The target is FluC, a fluoride-specific ion channel from Archaea: MDGRALLLVAIGGAIGALARYLTTTMLPIDSHWSTLAINLSGSFLLGIIAGGMHSSGAISDELLLLIGTGILGAFTTMSTFSVDLMRMVDDSQLTTAGIYLTSTALIGPLLAYVGWKGTVAVMGA

The starting design is a minibinder of 67 residues: SEKTRKRAGKALIQTFQAEARQLEALAEILLARVGDGDPGLAKWLEFVLSVLRANDEAYSSEIEELN

Structure prediction before any mutation:
Amino acid sequence: MDGRALLLVAIGGAIGALARYLTTTMLPIDSHWSTLAINLSGSFLLGIIAGGMHSSGAISDELLLLIGTGILGAFTTMSTFSVDLMRMVDDSQLTTAGIYLTSTALIGPLLAYVGWKGTVAVMGA
Amino acid sequence: SEKTRKRAGKALIQTFQAEARQLEALAEILLARVGDGDPGLAKWLEFVLSVLRANDEAYSSEIEELN
Repeated sequence: MDGRALLLVAIGGAIGALARYLTTTMLPIDSHWSTLAINLSGSFLLGIIAGGMHSSGAISDELLLLIGTGILGAFTTMSTFSVDLMRMVDDSQLTTAGIYLTSTALIGPLLAYVGWKGTVAVMGA
Repeated sequence: SEKTRKRAGKALIQTFQAEARQLEALAEILLARVGDGDPGLAKWLEFVLSVLRANDEAYSSEIEELN
């Protein structure tokens, strides 16, 4: 266990958790839509990081731990998404649940793919 | 170090895969709740589920490459 790795993940995690909390409490929109925005933007940024890793040497080990594992790991939240979705199901808001799920399931990976391929194109060209 | 980079990369991709699998489970629950009540939504959810499963397979391939 590398003590520097633990510290970077912990610091990044604190930053990410605070950013998520402030985003969800300060924006004047329903919390489940802010969670979607957080998760979609996080998917894009994680795609960028994955593209940098694929390009070999573009992302340092420390940056990967701080930003990828730490910040973005804590900023995005599948547990909140899951609770939001189950609440919609319990309330029989099945169309809204379908839109919420579809946006996460299709747009999320698309944004990650765009971030990844875009980074590879910029760094690998 | 190279070992740290490889573990961090694998952990990142594993996080993506875990999220995809959670979405698969939630899609199955939603599909079951929709049932016969909205055949159009049910058919759409089956399509979304097929995409999620394809992504899961892609992530598994990436993880195997890192082992």

The site is a largely hydrophobic, helical surface of the target. The binder's first helix runs from target Leu46, Met53 and Leu64, past Met78 and Phe81, to Val89 and Leu94. Its second helix lies against target Thr102, Ala105 and Leu106. All structures and binding effects here are computed, and none was measured experimentally. Each trial changes the binder and is compared with the parent, meaning the best design up to that point.

Q: What happens with L12I and A27M, both in the first helix?

A: Predicted binding is stronger. Leu12 packs against target Leu46, whereas Ile12 also reaches Ala50 and Met53. Ala27 only grazes target Leu101, but the longer Met27 rests firmly on it. Elsewhere, binder Val48 gains target Thr102, and binder Arg5 loses a hydrogen bond to the target Met53 backbone. Fuller hydrophobic packing probably explains the gain, though either change could be responsible. Both are carried forward.

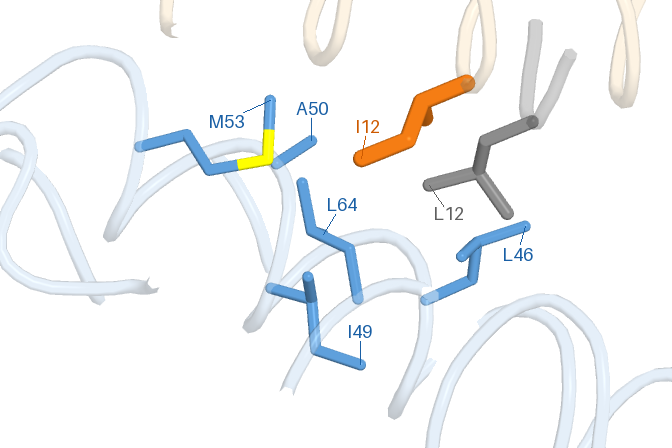
L12I is shown with the old side chain in gray, the new one in orange, and target residues including Leu46, Ala50 and Met53 in blue. Here and below, any dashes link polar atoms that lie close in one sampled model; the description keeps to bonds found in a majority of the models.

Q: How do R5K and I12L, early in the first helix, affect the complex?

A: They are predicted to destabilize it. Lys5, like Arg5, only brushes the target around Met53. Leu12 keeps target Leu46 but gives up Ala50 and Met53, and binder Phe16 loses target Ala112. Isoleucine branches closer to the backbone than leucine and may fit this patch better, although the lysine could also matter. The parent stays.

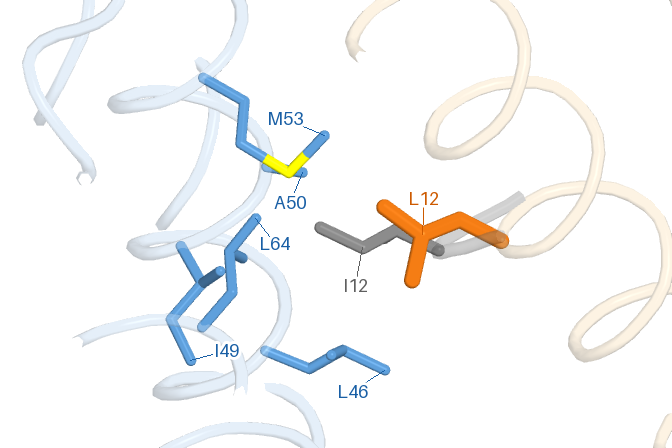
I12L is shown beside target Leu46, Ile49, Ala50, Met53 and Leu64.

Q: What about R5S and I12M at the same positions?

A: This pair is predicted to bind worse. Ser5 trades arginine's faint contacts around target Met53 for a faint one with Asp61. Met12 merely skims target Leu46, Met53 and Leu64, in place of isoleucine's firm packing. A flexible, unbranched chain may fill this spot less well, despite being hydrophobic. Neither change is kept.

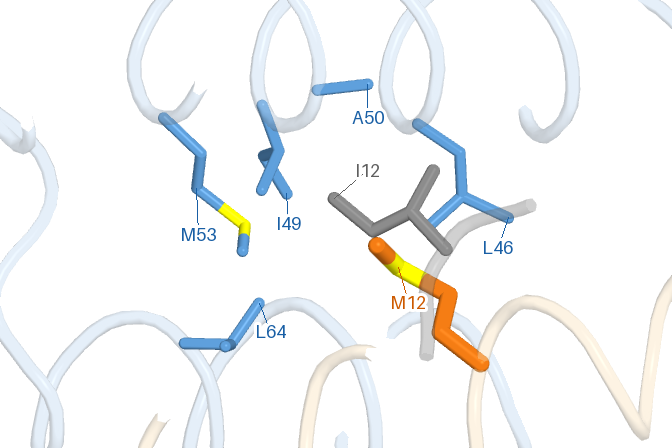
I12M is shown among target Leu46, Ile49, Ala50, Met53 and Leu64.

Q: What does V34W do at the end of the first helix?

A: It brings a large predicted loss. Val34 packs against target Leu94, but with tryptophan the binder cannot be placed on the target with confidence, so its new contacts are unknown. The bulky indole ring may simply lack room. Val34 remains.

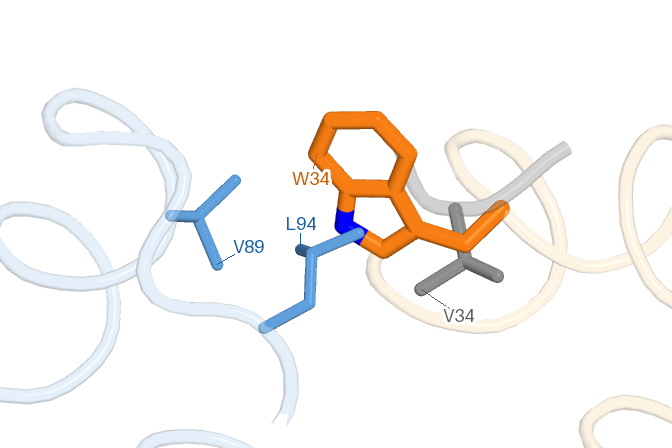
V34W is shown near target Val89 and Leu94.

Q: How does the binder fare with F16D and R33Y in the first helix?

A: Predicted binding is much weaker, and the modelled placement is unreliable. In the parent, Phe16 lies on target Leu46 and Ala112, and Arg33 on target Val89 and Leu94. Aspartate would put a charge on a nonpolar patch, while tyrosine replaces a flexible chain with a rigid ring. Either could be costly, and both are dropped.

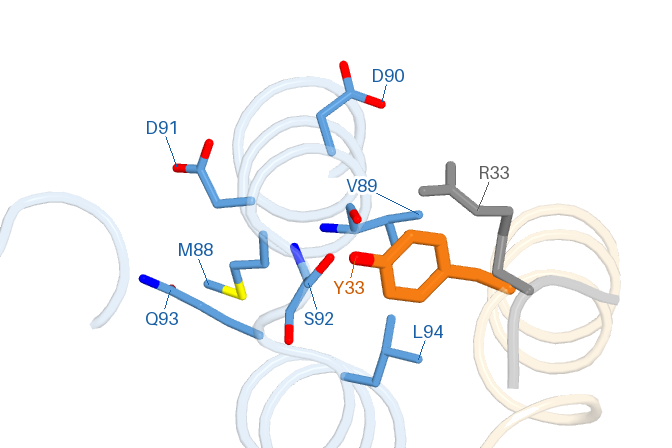
R33Y is shown near target Val89, Ser92 and Leu94, with the variant laid onto the parent's pose.

Q: What follows from L45S in the second helix?

A: The change is predicted to be strongly deleterious. Leu45 has only marginal contact with target Gly98 and Thr102, and the serine variant has no trustworthy modelled position. Such light contacts do not explain the loss. Leucine may instead help hold the binder's helices together, which a small polar residue would do poorly. It is retained.

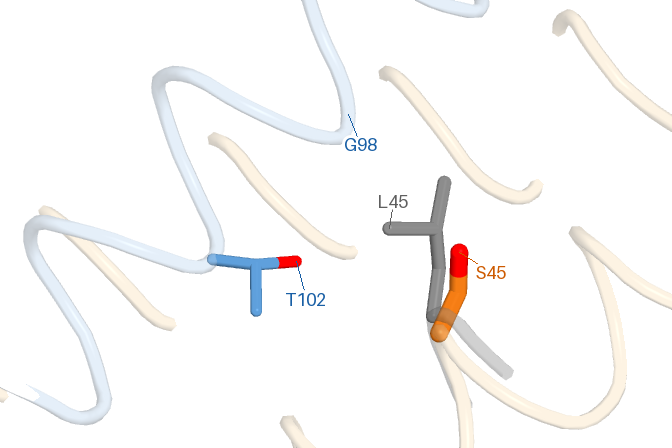
L45S is shown opposite target Gly98 and Thr102.

Q: What is the effect of T15Q and Q22T, midway along the first helix?

A: The result is a predicted gain. Thr15 grazes target Leu46, and Gln15 grazes both Leu46 and Thr76. Thr22 packs on target Met78, as Gln22 does. Meanwhile, binder Leu26 picks up target Met86, and binder Leu41 loses target Leu94. These modest shifts do not clearly account for the gain or favor one change over the other. Both enter the parent.

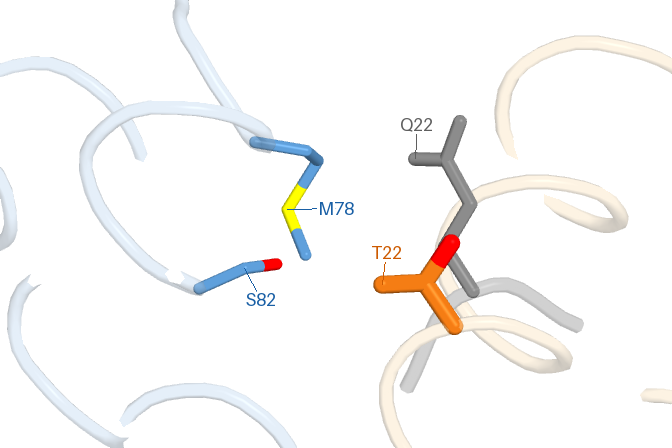
Q22T is shown beside target Met78 and Ser82.

Q: How do T4Y and I29N, toward opposite ends of the first helix, compare with the parent?

A: Predicted binding is weaker. Tyr4 meets target Asp61 just as Thr4 does, and Asn29 takes over Ile29's contact with target Met86. The partners are unchanged, so they offer no explanation. One possibility is that a polar amide suits methionine's nonpolar side chain less than isoleucine does. The pair is discarded.

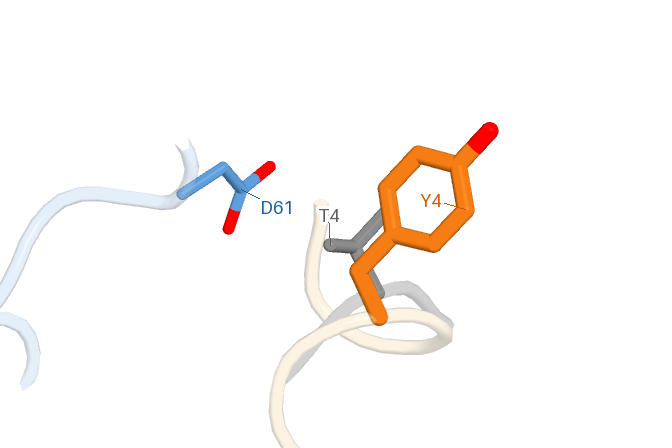
T4Y is shown next to target Asp61.

Q: What happens with L30I in the first helix and V48M in the second?

A: The variant is predicted to bind far worse, and where it sits is uncertain. In the parent, Leu30 contacts target Leu94 and Ala97, while Val48 contacts target Thr102 and Leu106. Both changes preserve hydrophobicity, so shape is the likelier problem: one moves a branch toward the backbone, and the other lengthens a compact side chain. The parent stands.

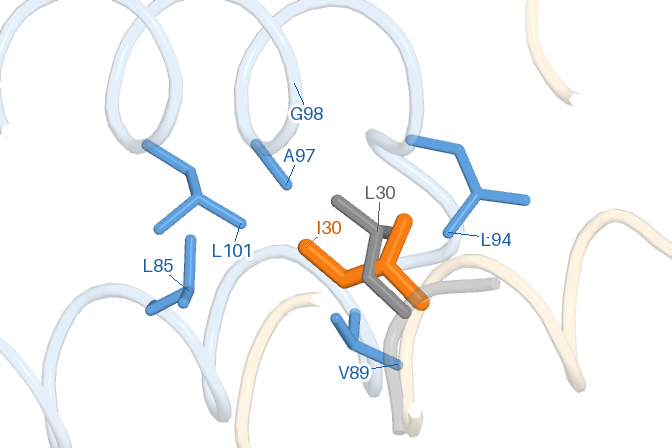
L30I is shown among target Leu85, Val89, Leu94, Ala97 and Leu101.

Q: What do L26P in the first helix and L52Q in the second do together?

A: They are predicted to destabilize the complex greatly. Leu26 spans target Phe81, Ser82, Leu85 and Met86, while Pro26 keeps only Leu85 and Met86. Gln52 makes no lasting contact to replace Leu52's packing on target Ala105. Binder Arg5 also loses a hydrogen bond to the target Ile59 backbone. Proline may distort the helix, and glutamine is a poor chemical match for a nonpolar surface. Neither is adopted.

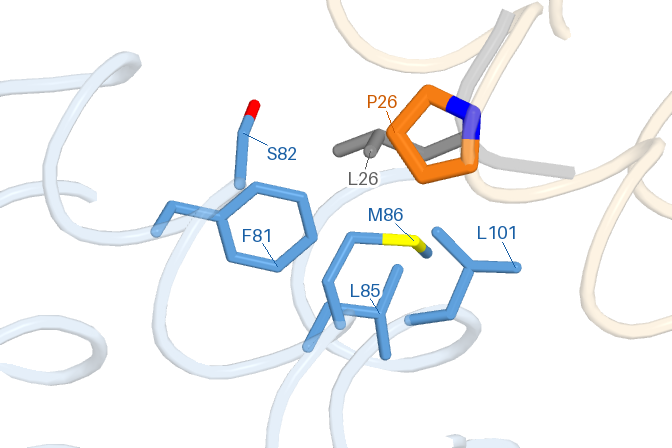
L26P is shown facing target Phe81, Ser82, Leu85 and Met86.

Q: How about E19D in the first helix with L52H in the second?

A: The predicted loss is large. The shorter Asp19 keeps Glu19's contact with target Met78. His52 still packs on target Ala105 and adds a hydrogen bond to its backbone. Elsewhere, binder Leu26 exchanges target Met86 for Leu101, and binder Leu41 regains target Leu94, but binder Ile12 and Val51 lose target Leu46 and Leu106, respectively. The new hydrogen bond apparently cannot offset the rearranged packing. Both changes are set aside.

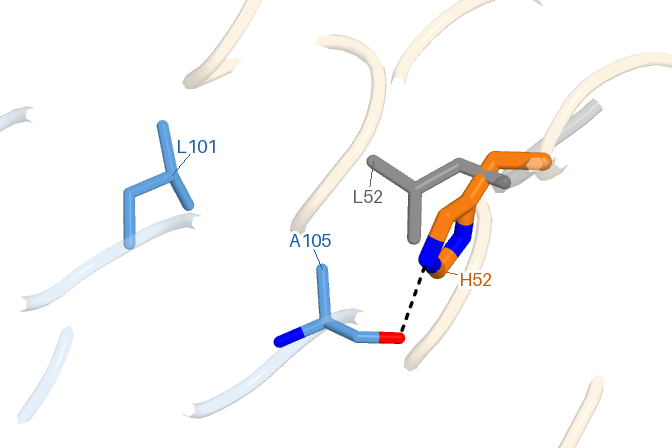
L52H is shown beside target Leu101 and Ala105.

Q: What comes of G9L in the first helix and L52I in the second?

A: The pair is predicted to be beneficial. Gly9 hardly reaches target Met53, whereas Leu9 packs against target Ala50 and Trp116. Ile52 keeps leucine's contact with target Ala105. Binder Arg5 now packs on target Met53 but loses its hydrogen bond to Ile59, while binder Thr4 and Trp44 lose target Asp61 and Leu106, respectively. Covering more hydrophobic surface from position 9 is a plausible cause, though it is not tested alone. Both changes are carried forward.

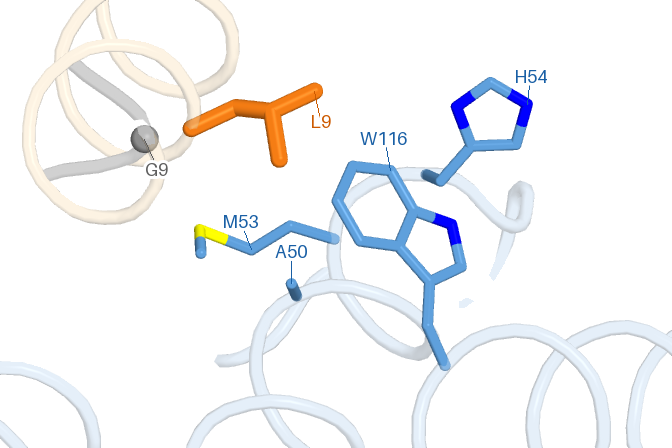
G9L is shown with target Ala50, Met53, His54 and Trp116.

Q: How do I12L and L26V in the first helix turn out?

A: They are predicted to be deleterious. This time Leu12 retains isoleucine's partners, target Leu46, Ala50 and Met53, and adds Ile49. The shorter Val26 keeps target Leu85 and Met86 but loses Phe81 and Ser82. Binder Arg5 gains target Ser56, and binder Ala8 loses target Met53. Proline at 26 gives up the same partners as valine, suggesting that leucine's reach matters, though neither is tested alone. The parent is unchanged.

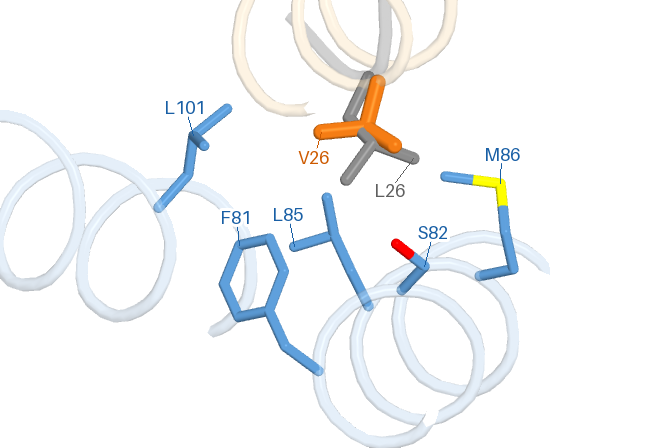
L26V is shown facing target Phe81, Ser82, Leu85 and Met86.

Q: What does V34A do at the end of the first helix?

A: It is predicted to be neutral. Valine packs on target Leu94, while alanine makes only light contact, so this packing seems to contribute little. Together with V34W, the result suggests that the position tolerates trimming much better than added bulk. Val34 stays.

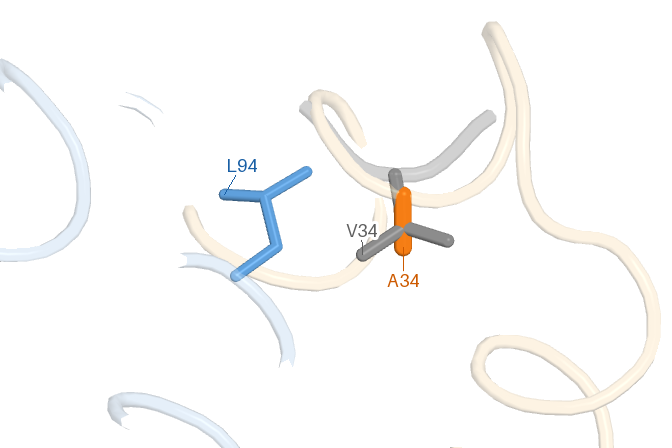
V34A is shown next to target Leu94.

Q: What happens with R5H in the first helix and I52M in the second?

A: The variant is predicted to bind worse. In this parent, Arg5 both packs on target Met53 and donates a hydrogen bond to its backbone, and the shorter His5 keeps only the packing. Met52 contacts target Ala105, as isoleucine does. The missing hydrogen bond may contribute, as may methionine's flexibility. Neither change is retained.

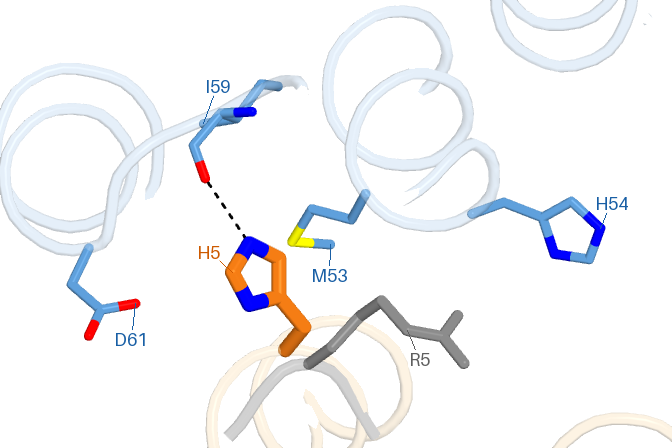
R5H is shown near target Met53, His54, Ile59 and Asp61.

Q: What is the outcome of R5L and L30I, both in the first helix?

A: Predicted binding is far weaker. Leu5 packs on target Met53 and Gly57 but cannot make arginine's hydrogen bond. Leu30 rests on target Ala97, while Ile30 also meets Leu85, Val89 and Leu101. Binder Leu45 gains target Gly98, and binder Leu23 loses target Leu101. Added contacts need not mean a better fit. Both trials containing L30I show large predicted losses, hinting that its shape is unsuitable, though each includes another change. The parent stays.

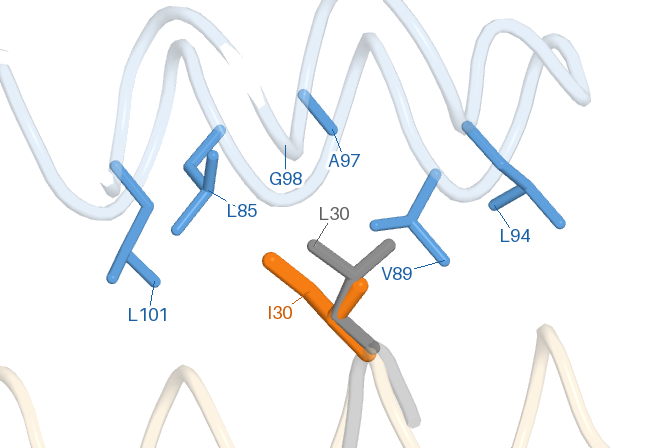
L30I is shown among target Leu85, Val89, Ala97 and Leu101.

Q: How does A8G, early in the first helix, affect the complex?

A: It is predicted to stabilize it. Ala8 packs on target Met53 and Leu64, which Gly8 only brushes, and binder Ile12 also loses target Met53. The contacts do not explain the gain, and glycine usually makes helices less stable. Removing the methyl group may relieve crowding against the target. This change is tested alone, so it earns the credit and joins the parent.

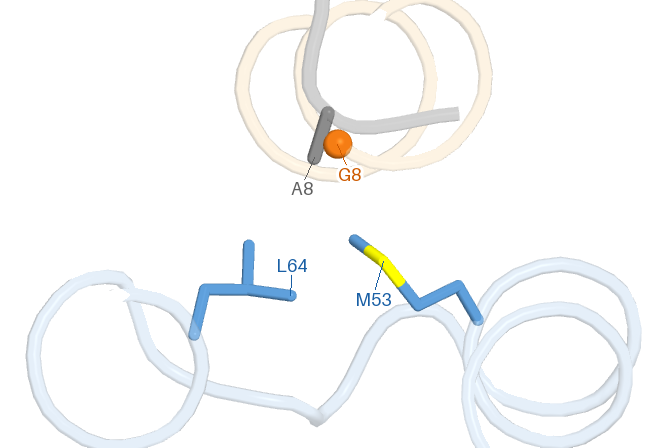
A8G is shown beside target Met53 and Leu64.

Q: What does G37E do in the loop between the binder's helices?

A: Predicted binding is about the same. Gly37 has no consistent contact with the target, and Glu37 just grazes target Leu94. Binder Leu26 loses target Met86. The loop probably lies far enough out to accept a charge without benefiting from it. Gly37 is kept.

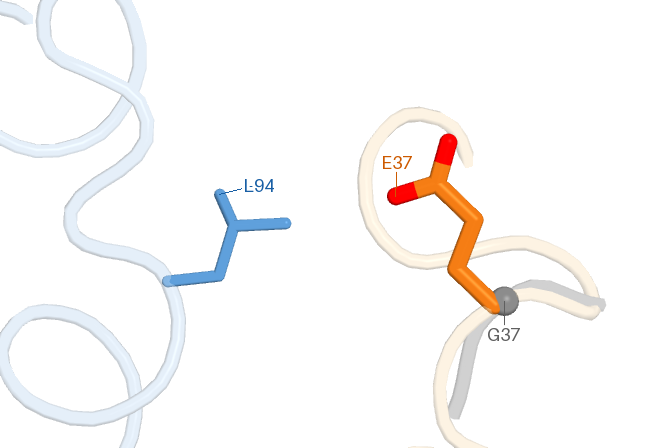
G37E is shown near target Leu94.

Q: What results from F16Y in the first helix and I52L in the second?

A: There is no clear predicted gain or loss. Tyr16 keeps phenylalanine's packing on target Leu46 and Ala112, adds Ser43, and forms hydrogen bonds to the backbone of target Ser43 and Gly47. Leu52 stays on target Ala105, while binder Leu26 loses target Met86. The cost of burying a hydroxyl group may cancel the new bonds, or the two changes may offset each other. Neither is carried forward.

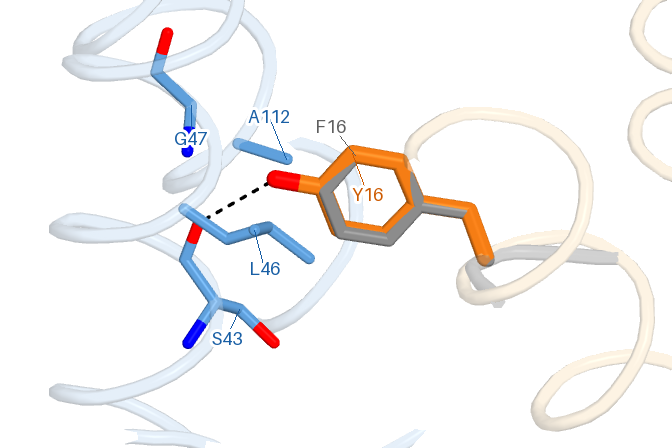
F16Y is shown with target Ser43, Leu46, Gly47 and Ala112.

The best design overall carries A8G, G9L, L12I, T15Q, Q22T, A27M and L52I. It is predicted to bind far better than the starting design, and its interface is modelled with confidence.

Its sequence is: SEKTRKRGLKAIIQQFQAEARTLEALMEILLARVGDGDPGLAKWLEFVLSVIRANDEAYSSEIEELN

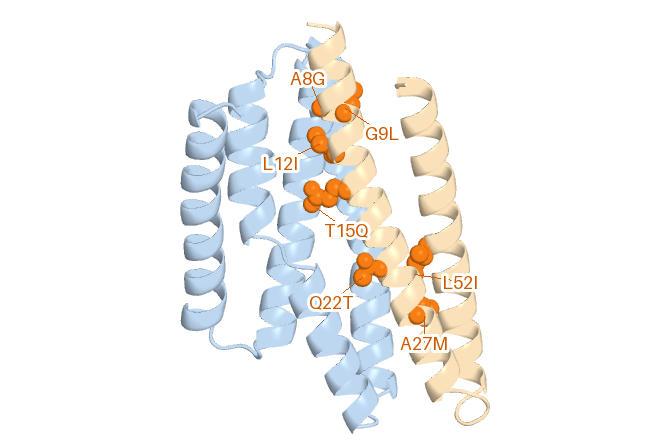
The whole final complex is shown with the target in pale blue, the binder in pale orange, and side chains that differ from the start as orange spheres.

The predictions favor a continuous, well-fitted hydrophobic face against this target. At one end, binder Leu9, Ile12, Ile13 and Phe16 cover target Leu46, Ile49, Ala50, Met53, Ala112 and Trp116. Glycine is favored over alanine at binder position 8, and tyrosine appears tolerable at 16. In the middle, binder Leu23, Leu26, Met27, Ile29 and Leu30 cover the surface from target Met78 and Phe81 to Met86, Ala97 and Leu101. On the second helix, binder Trp44, Val48 and Val51 meet target Thr102 and Leu106, and position 52 appears to suit isoleucine or leucine against target Ala105.

Polar contacts supplement this face. Binder Arg7 forms a salt bridge with target Asp61, and binder Arg33 and Trp44 form hydrogen bonds to target Ser92 and Thr102, respectively. Every variant replacing binder Arg5 is predicted to bind worse, though each carries a second change.

The predictions argue most directly against tryptophan at binder position 34 and serine at 45. Paired changes give more tentative warnings against proline or valine at 26, isoleucine at 30, and charged or polar residues at 16, 29 and 52 in place of nonpolar side chains, tyrosine at 16 excepted. Throughout, the predictions favor side chains whose size and shape fit the surface, and an extra contact or hydrogen bond is no guarantee of a predicted gain.